# Shaping a nanobody against a phage tail assembly protein

The target is a phage tail assembly protein: MAEIERVKIIPLTVPLEDVTQKTRYEQLELKAPTLSQAEQFYEKQAASTSLAAMRLLIALVSGTRESVLQPMDFIDFRKCEEYLLGFLTWKP

The starting nanobody, numbered sequentially along its chain, is: QLQLVESGGGLVQAGGSMRLSCAASRNTVLDLMGWHRQAPGKQRELVAKIALYAAYEADSVKGRFTISRDNTKNTVYLQMNSLKVEDTAVYYCAAEPLPTYETYWGQGTQVTVSS

Folding the sequences together gives this model.
Amino acid sequence: MAEIERVKIIPLTVPLEDVTQKTRYEQLELKAPTLSQAEQFYEKQAASTSLAAMRLLIALVSGTRESVLQPMDFIDFRKCEEYLLGFLTWKP
Amino acid sequence: QLQLVESGGGLVQAGGSMRLSCAASRNTVLDLMGWHRQAPGKQRELVAKIALYAAYEADSVKGRFTISRDNTKNTVYLQMNSLKVEDTAVYYCAAEPLPTYETYWGQGTQVTVSS
């Protein structure tokens, strides 16, 4: 059985700012997606793009707002994506 | 090296039905699969998209066209009903794989709707 960490800390190359909540993120904490969060990913993917769907999933599992993720460094995005793809491709 | 092969196009009378198939050379369960069409002198336009658990059909075809998939055959279908002359176009299968987000295209299949 392949093991995937249920919580993953992703240090950010470029910190993110939530100006509204006066919060600075030096890292993101990603959690294993729930069924509801995975469903939202697939719905967004079909309605929009795969990239927009992955950004939504990162927001959902990290508890951040999508607008805060807009200026995310793309390499940091790819690190988050790699972790989350593990769940989307998981097989027993 | 994802390859997409469309089939099922041809000539059909207005009001008729046709089903297009797109066979992929590998498993596409993570890919955003879709159908686009290009009529003569016009830009290629989206017709329908399908993810693993969700689908979308463009407003111009909603209620008439249905996209579906059979993952055991790595095949995506476009069921086209109530066909109109304006549906005449070359229909292209498309796939957008994760994590590359690059679009791969089939070679297209002609659909011609006669009045």

All structures and binding effects described here are computed rather than measured.

## CDR2 and its neighbours along the target's Y42–S50 stretch

The binder's A51 rests against target Y42 and Q45, and its L98, in CDR3, against target S50 and L85. Does A51G with L98I help, hurt or make no difference? It hurts predicted binding, and the starting design stays. The variant cannot be placed reliably on the target, so either the lost methyl group or isoleucine's different branching could be responsible.

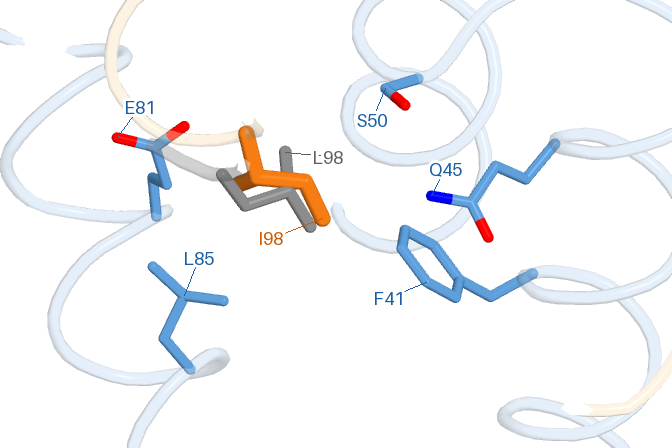
L98I is shown near target Q45, S50 and L85, with the old side chain gray, the new one orange and target residues blue. These views use one predicted model apiece and draw its polar contacts as dashes; only those that persist from model to model count as bonds in the text.

In CDR2, Y56 only grazes target A46. Is binding gained or reduced with Y56N? Predicted binding is gained, making this the best design so far. Asparagine also just brushes A46, and binder K49 loses a hydrogen bond to that residue's backbone, so the contacts do not explain the gain.

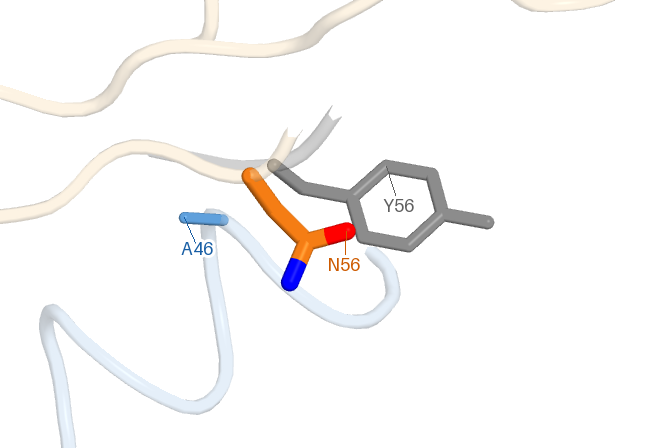
Y56N is shown beside target A46.

L32, in CDR1, lies against target Q45 and T49, while Y53, in CDR2, leans on target Y42. Do L32N and Y53N weaken the interaction? Yes, the predicted interaction is far weaker, and both are dropped. No dependable pose emerges. Small polar side chains may cover these surfaces poorly, though the trial cannot separate the two mutations.

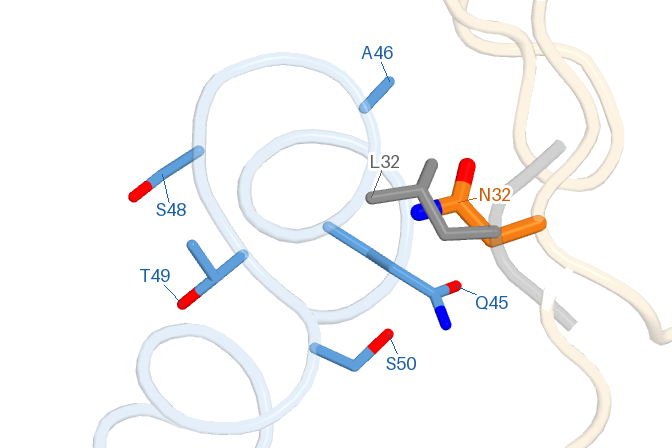
L32N is shown near target Q45, S48 and T49.

Binder L52 also touches target Y42. How does L52G fare together with L32V, which shortens the side chain facing target Q45 and T49? The pair is about neutral in the prediction and is not kept. V32 retains Q45, but G52 hardly reaches Y42. Binder Y53 and L98 lose contact with target Y42 and S50, respectively. Meanwhile, binder K49 gains contact with target A46 and a hydrogen bond to the Q45 backbone, which may offset the losses.

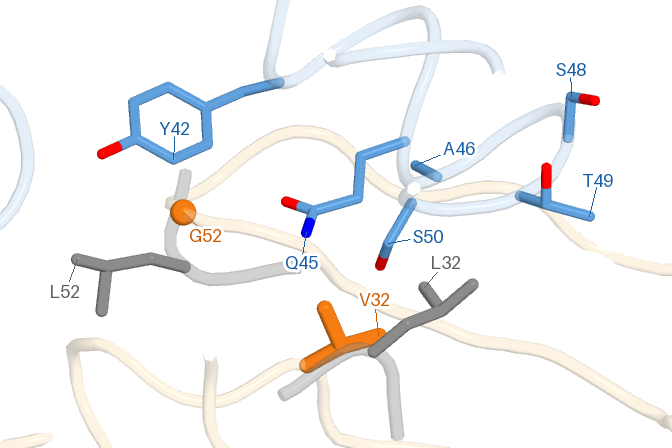
L32V and L52G are shown with target Y42, Q45 and T49.

Starting from the same two leucines, is binding gained or reduced with L32V and L52R? Modelled binding is gained, and both mutations are carried forward. R52 keeps the contact with target Y42 and adds a hydrogen bond to the backbone of target L88. As before, V32 retains Q45, binder K49 meets A46, and binder L98 leaves S50. Only position 52 differs from the previous trial, which points to arginine, probably because it can lie along a ring and still donate a hydrogen bond beyond it.

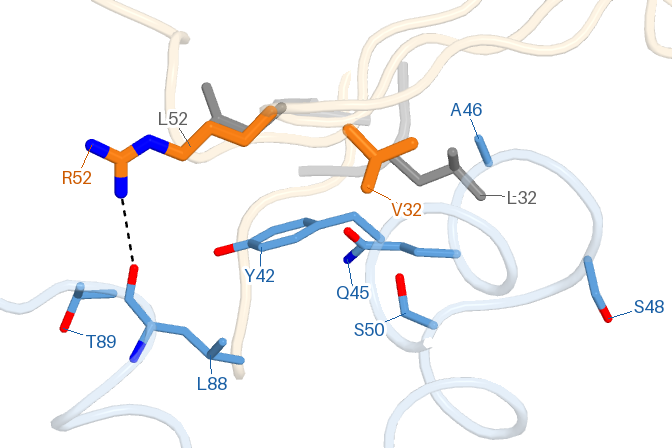
L32V and L52R are shown with target Y42, Q45 and L88.

## CDR3 beside the target's S50 and E81

In CDR3, E96 skims target S50, while Y101 sits against target S50, L51 and E81 and hydrogen-bonds to E81. Do E96D and Y101G weaken the interaction? Yes, they are predicted to weaken it, and neither is kept. D96 still skims S50, but G101 makes no lasting contact. Binder T100 takes up S50 and L51, and binder L98 meets target F41, while binder N56 leaves target A47 and binder P99 loses its backbone hydrogen bond to target R78. Removing the tyrosine seems the likelier cause.

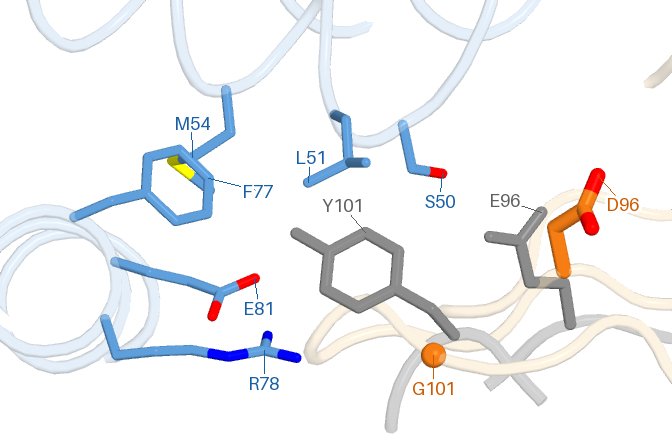
Y101G and E96D are shown with target S50, L51, R78 and E81.

## CDR2 around the target's Y42

Binder Y53 rests against target Y42. Would you rate Y53R as helpful, harmful or neutral? It badly hurts predicted binding and is discarded. There is no trustworthy pose to inspect, but this single mutation suggests that a flexible, charged side chain cannot replace the ring here, even though arginine suits the position next door.

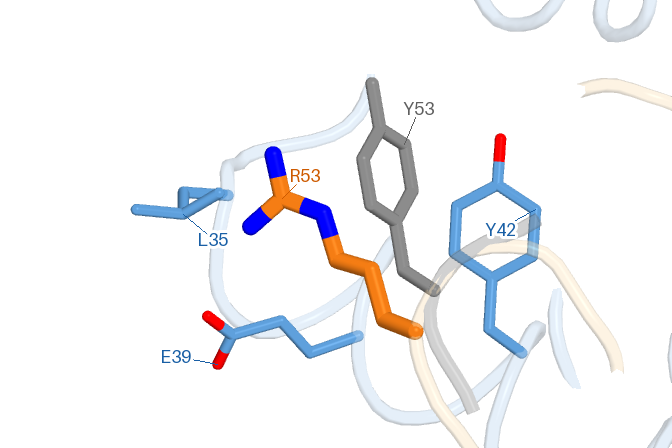
Y53R is shown near target L35, E39 and Y42.

Binder R52 links target Y42 with the backbone of target L88. Is binding gained or reduced with R52V? Computed binding is greatly reduced, so arginine stays. Valine still touches Y42, but its short hydrocarbon side chain cannot hydrogen-bond to L88. That supports the idea that arginine's reach and polar tip supply its advantage.

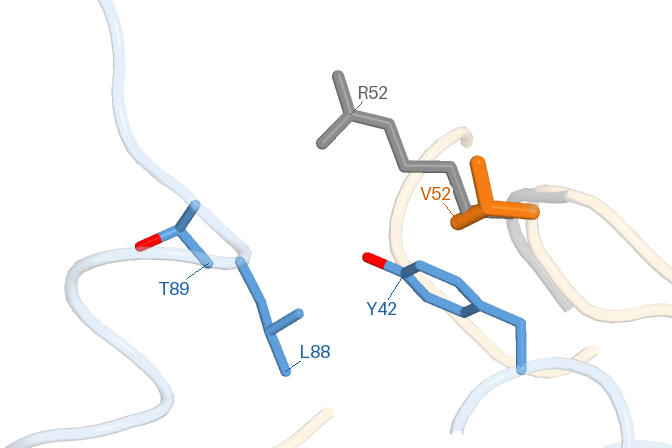
R52V is shown with target Y42, L88 and T89.

## The loops facing the target's R78–T89 and Y42–L51 stretches

L30, in CDR1, touches target T89, and P99, in CDR3, hydrogen-bonds through its backbone to target R78. Do L30D and P99K weaken the interaction? No, the predicted interaction tightens, and this becomes the best design so far. D30 still touches T89. K99 preserves the backbone bond, forms a salt bridge with target E82 and lies against target L85. Lysine's charged tip and hydrocarbon stem plausibly suit these acidic and hydrophobic neighbours, although D30 may contribute too.

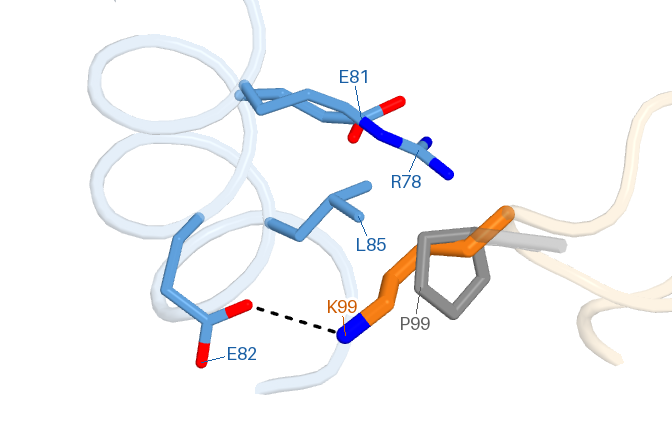
P99K is shown with target R78, E82 and L85.

Binder A54 nestles against target Y42 and E43. Binder Y101 now contacts target S50, L51 and R78 and keeps its hydrogen bond to E81. Do A54G and Y101F help, hurt or change nothing? They hurt severely in the prediction and are dropped, with no reliable pose emerging. Glycine removes a methyl group and phenylalanine removes the hydroxyl suited to E81, and either small deletion could matter.

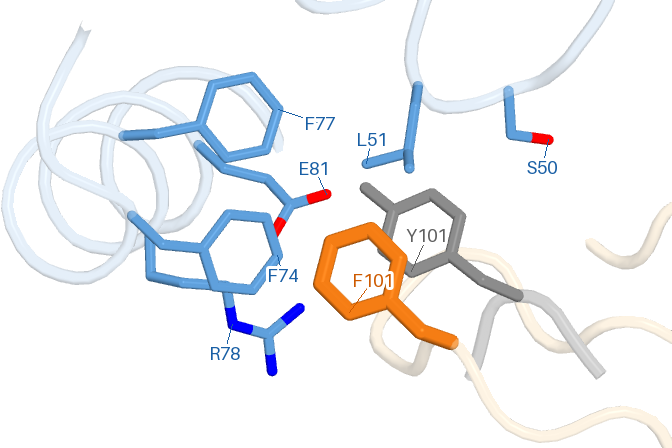
Y101F is shown with target S50, L51, R78 and E81.

Binder N56 now sits against target A46 and A47, while K99 engages target R78, E82 and L85. Is binding gained or reduced when N56Y and K99P restore the starting residues? Predicted binding is sharply reduced, so N56 and K99 stay. Y56 touches the same alanines. P99 keeps the R78 and L85 contacts but cannot form the salt bridge, and binder L98 loses L85. The missing charge pair is a plausible cause, though the earlier gain from Y56N suggests position 56 also contributes.

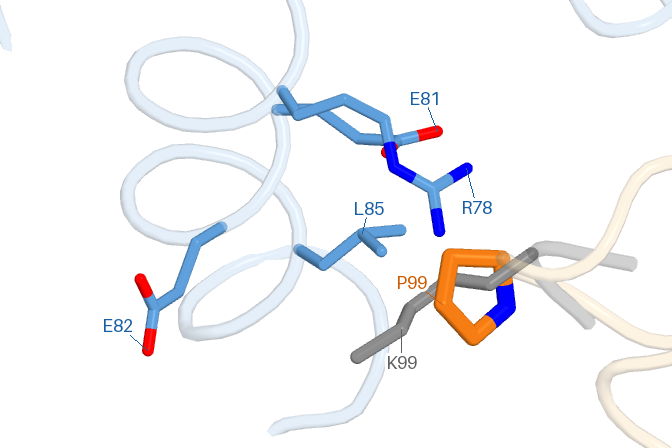
K99P is shown with target R78, E82 and L85.

In CDR2, K49 touches target A46 and hydrogen-bonds to the backbone of target S48, while A51 meets target Q45. Do K49A and A51M weaken the interaction? Yes, the modelled interaction is much weaker, and neither is kept. The binder's placement becomes uncertain. Alanine cannot supply lysine's hydrogen bond, and methionine may crowd a space that fits a methyl group.

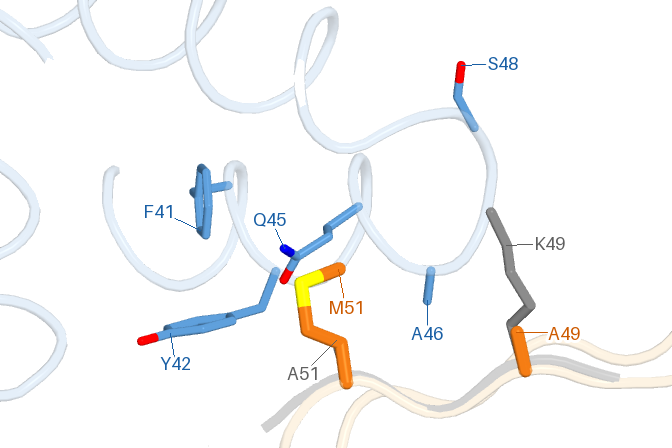
A51M and K49A are laid onto the earlier design's pose near target Y42, Q45, A46 and S48.

Binder Y53 contacts target Y42, and binder Y101 spans target S50, L51, R78 and E81. Is Y53F with Y101A helpful, harmful or neutral? It is very harmful to predicted binding, and both tyrosines stay. F53 still meets Y42, whereas A101 has no persistent contact. Hydrogen bonds from binder E96 to target S50 and from the binder's K99 backbone to target R78 also vanish. This suggests that Y101 helps seat CDR3, without showing that Y53F is harmless.

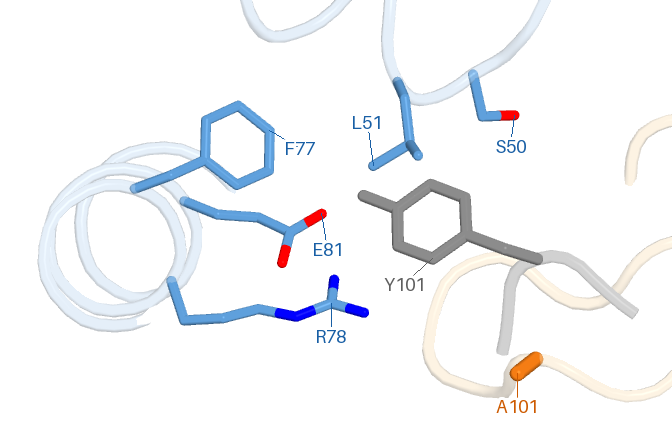
Y101A is shown with target S50, L51, R78 and E81.

In the best design so far, E96 hydrogen-bonds to target S50 and K99 pairs with target E82. Is binding gained or reduced with E96A and K99R? It is greatly reduced in the prediction, and the pair is set aside. R99 reproduces lysine's contacts, salt bridge included, while A96 loses steady contact with the target. The missing S50 hydrogen bond is therefore the likelier explanation, though arginine could carry a cost of its own.

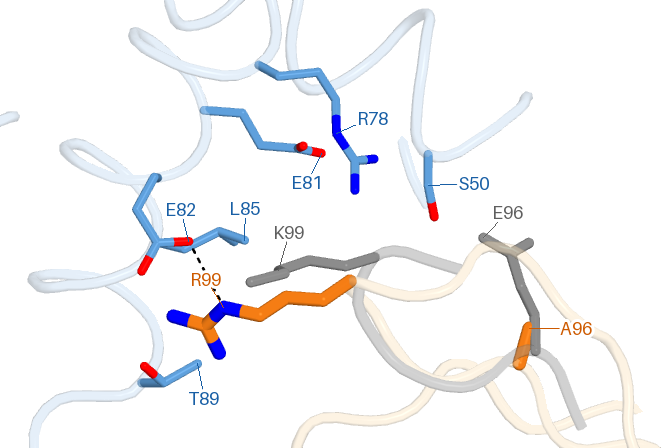
K99R and E96A are shown with target S50, R78, E82 and L85.

## CDR2 and CDR1 at the target's S48, Y42 and T89

Binder K49 lies along target A46 and reaches the S48 backbone. Does K49Q alone weaken the interaction? Yes, the computed interaction weakens greatly, so lysine stays. No convincing pose is found. Glutamine can also donate hydrogen bonds, so lysine's extra length or positive charge probably matters.

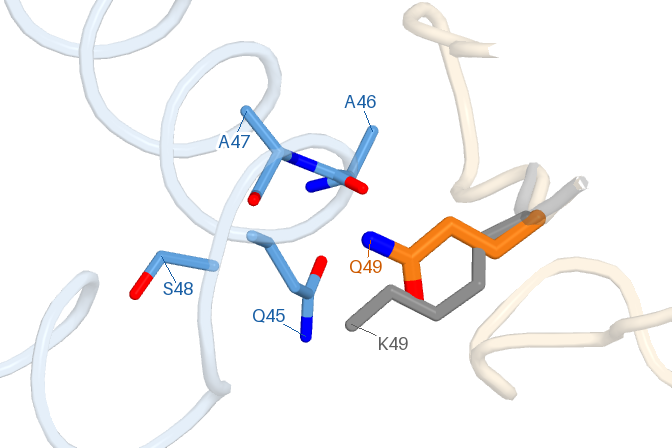
K49Q is laid onto the earlier design's pose near target Q45, A46 and S48.

Binder D30 touches target T89, and binder Y53 touches target Y42. Do D30G and Y53W help, hurt or leave things unchanged? They hurt predicted binding greatly and are not kept. G30 has no stable contact, while W53 reaches target E39 as well as Y42. Binder A51 gains target A46, and binder R52 adds a hydrogen bond to Y42. These added contacts do not explain the decline, which might reflect a looser CDR1 or an awkward fit for tryptophan.

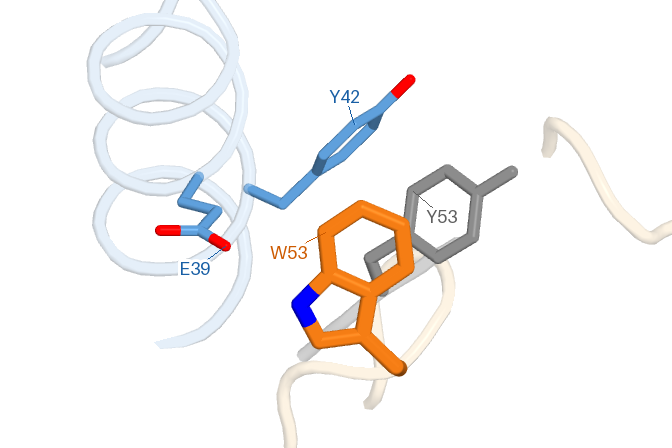
Y53W is shown with target E39 and Y42.

With binder K49 bonded to the target's S48 backbone and Y53 against target Y42, is binding gained or reduced by K49L and Y53E? Predicted binding falls steeply, both are dropped, and the pose is unresolved. Leucine has no side-chain hydrogen-bond donor, and glutamate replaces a ring with a negative charge near target E39. Either could contribute.

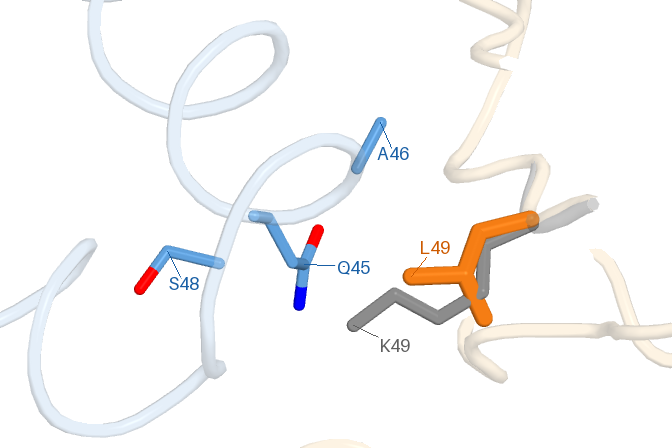
K49L is laid onto the earlier design's pose near target Q45, A46 and S48.

## The interface as a whole

The best design overall carries L30D, L32V, L52R, Y56N and P99K: QLQLVESGGGLVQAGGSMRLSCAASRNTVDDVMGWHRQAPGKQRELVAKIARYAANEADSVKGRFTISRDNTKNTVYLQMNSLKVEDTAVYYCAAEPLKTYETYWGQGTQVTVSS

Its predicted binding is far better than that of the start, and its modelled interface is moderately confident.

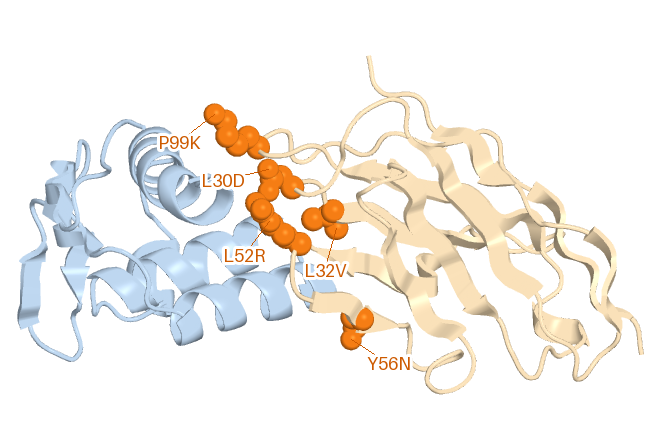
The final complex shows the target in pale blue and the binder in pale orange, with side chains that differ from the start as orange spheres.

In CDR2, the predictions favor long, positively charged side chains that reach the target's backbone: lysine at 49 for target S48 and arginine at 52 for target L88. They favor tyrosine at 53 against target Y42, and asparagine over tyrosine at 56. Single mutations support each of these choices. Alanine at 51 and 54 also looks worth keeping, though that evidence comes from paired mutations.

In CDR3, where all the evidence is paired, the predictions favor glutamate at 96 for target S50, leucine at 98 against target L85, lysine at 99 for target E82, and tyrosine at 101 to cover target S50 and L51 while bonding to E81. In CDR1, D30 and V32 maintain contact with target T89 and Q45, but neither has a demonstrated benefit of its own.

The predictions argue against shortening or neutralizing the binder's side chains at 49 and 52, putting a charge at 53, or trimming the tyrosine at 101. Even similar-looking replacements deserve caution, and extra contacts alone do not ensure better predicted binding.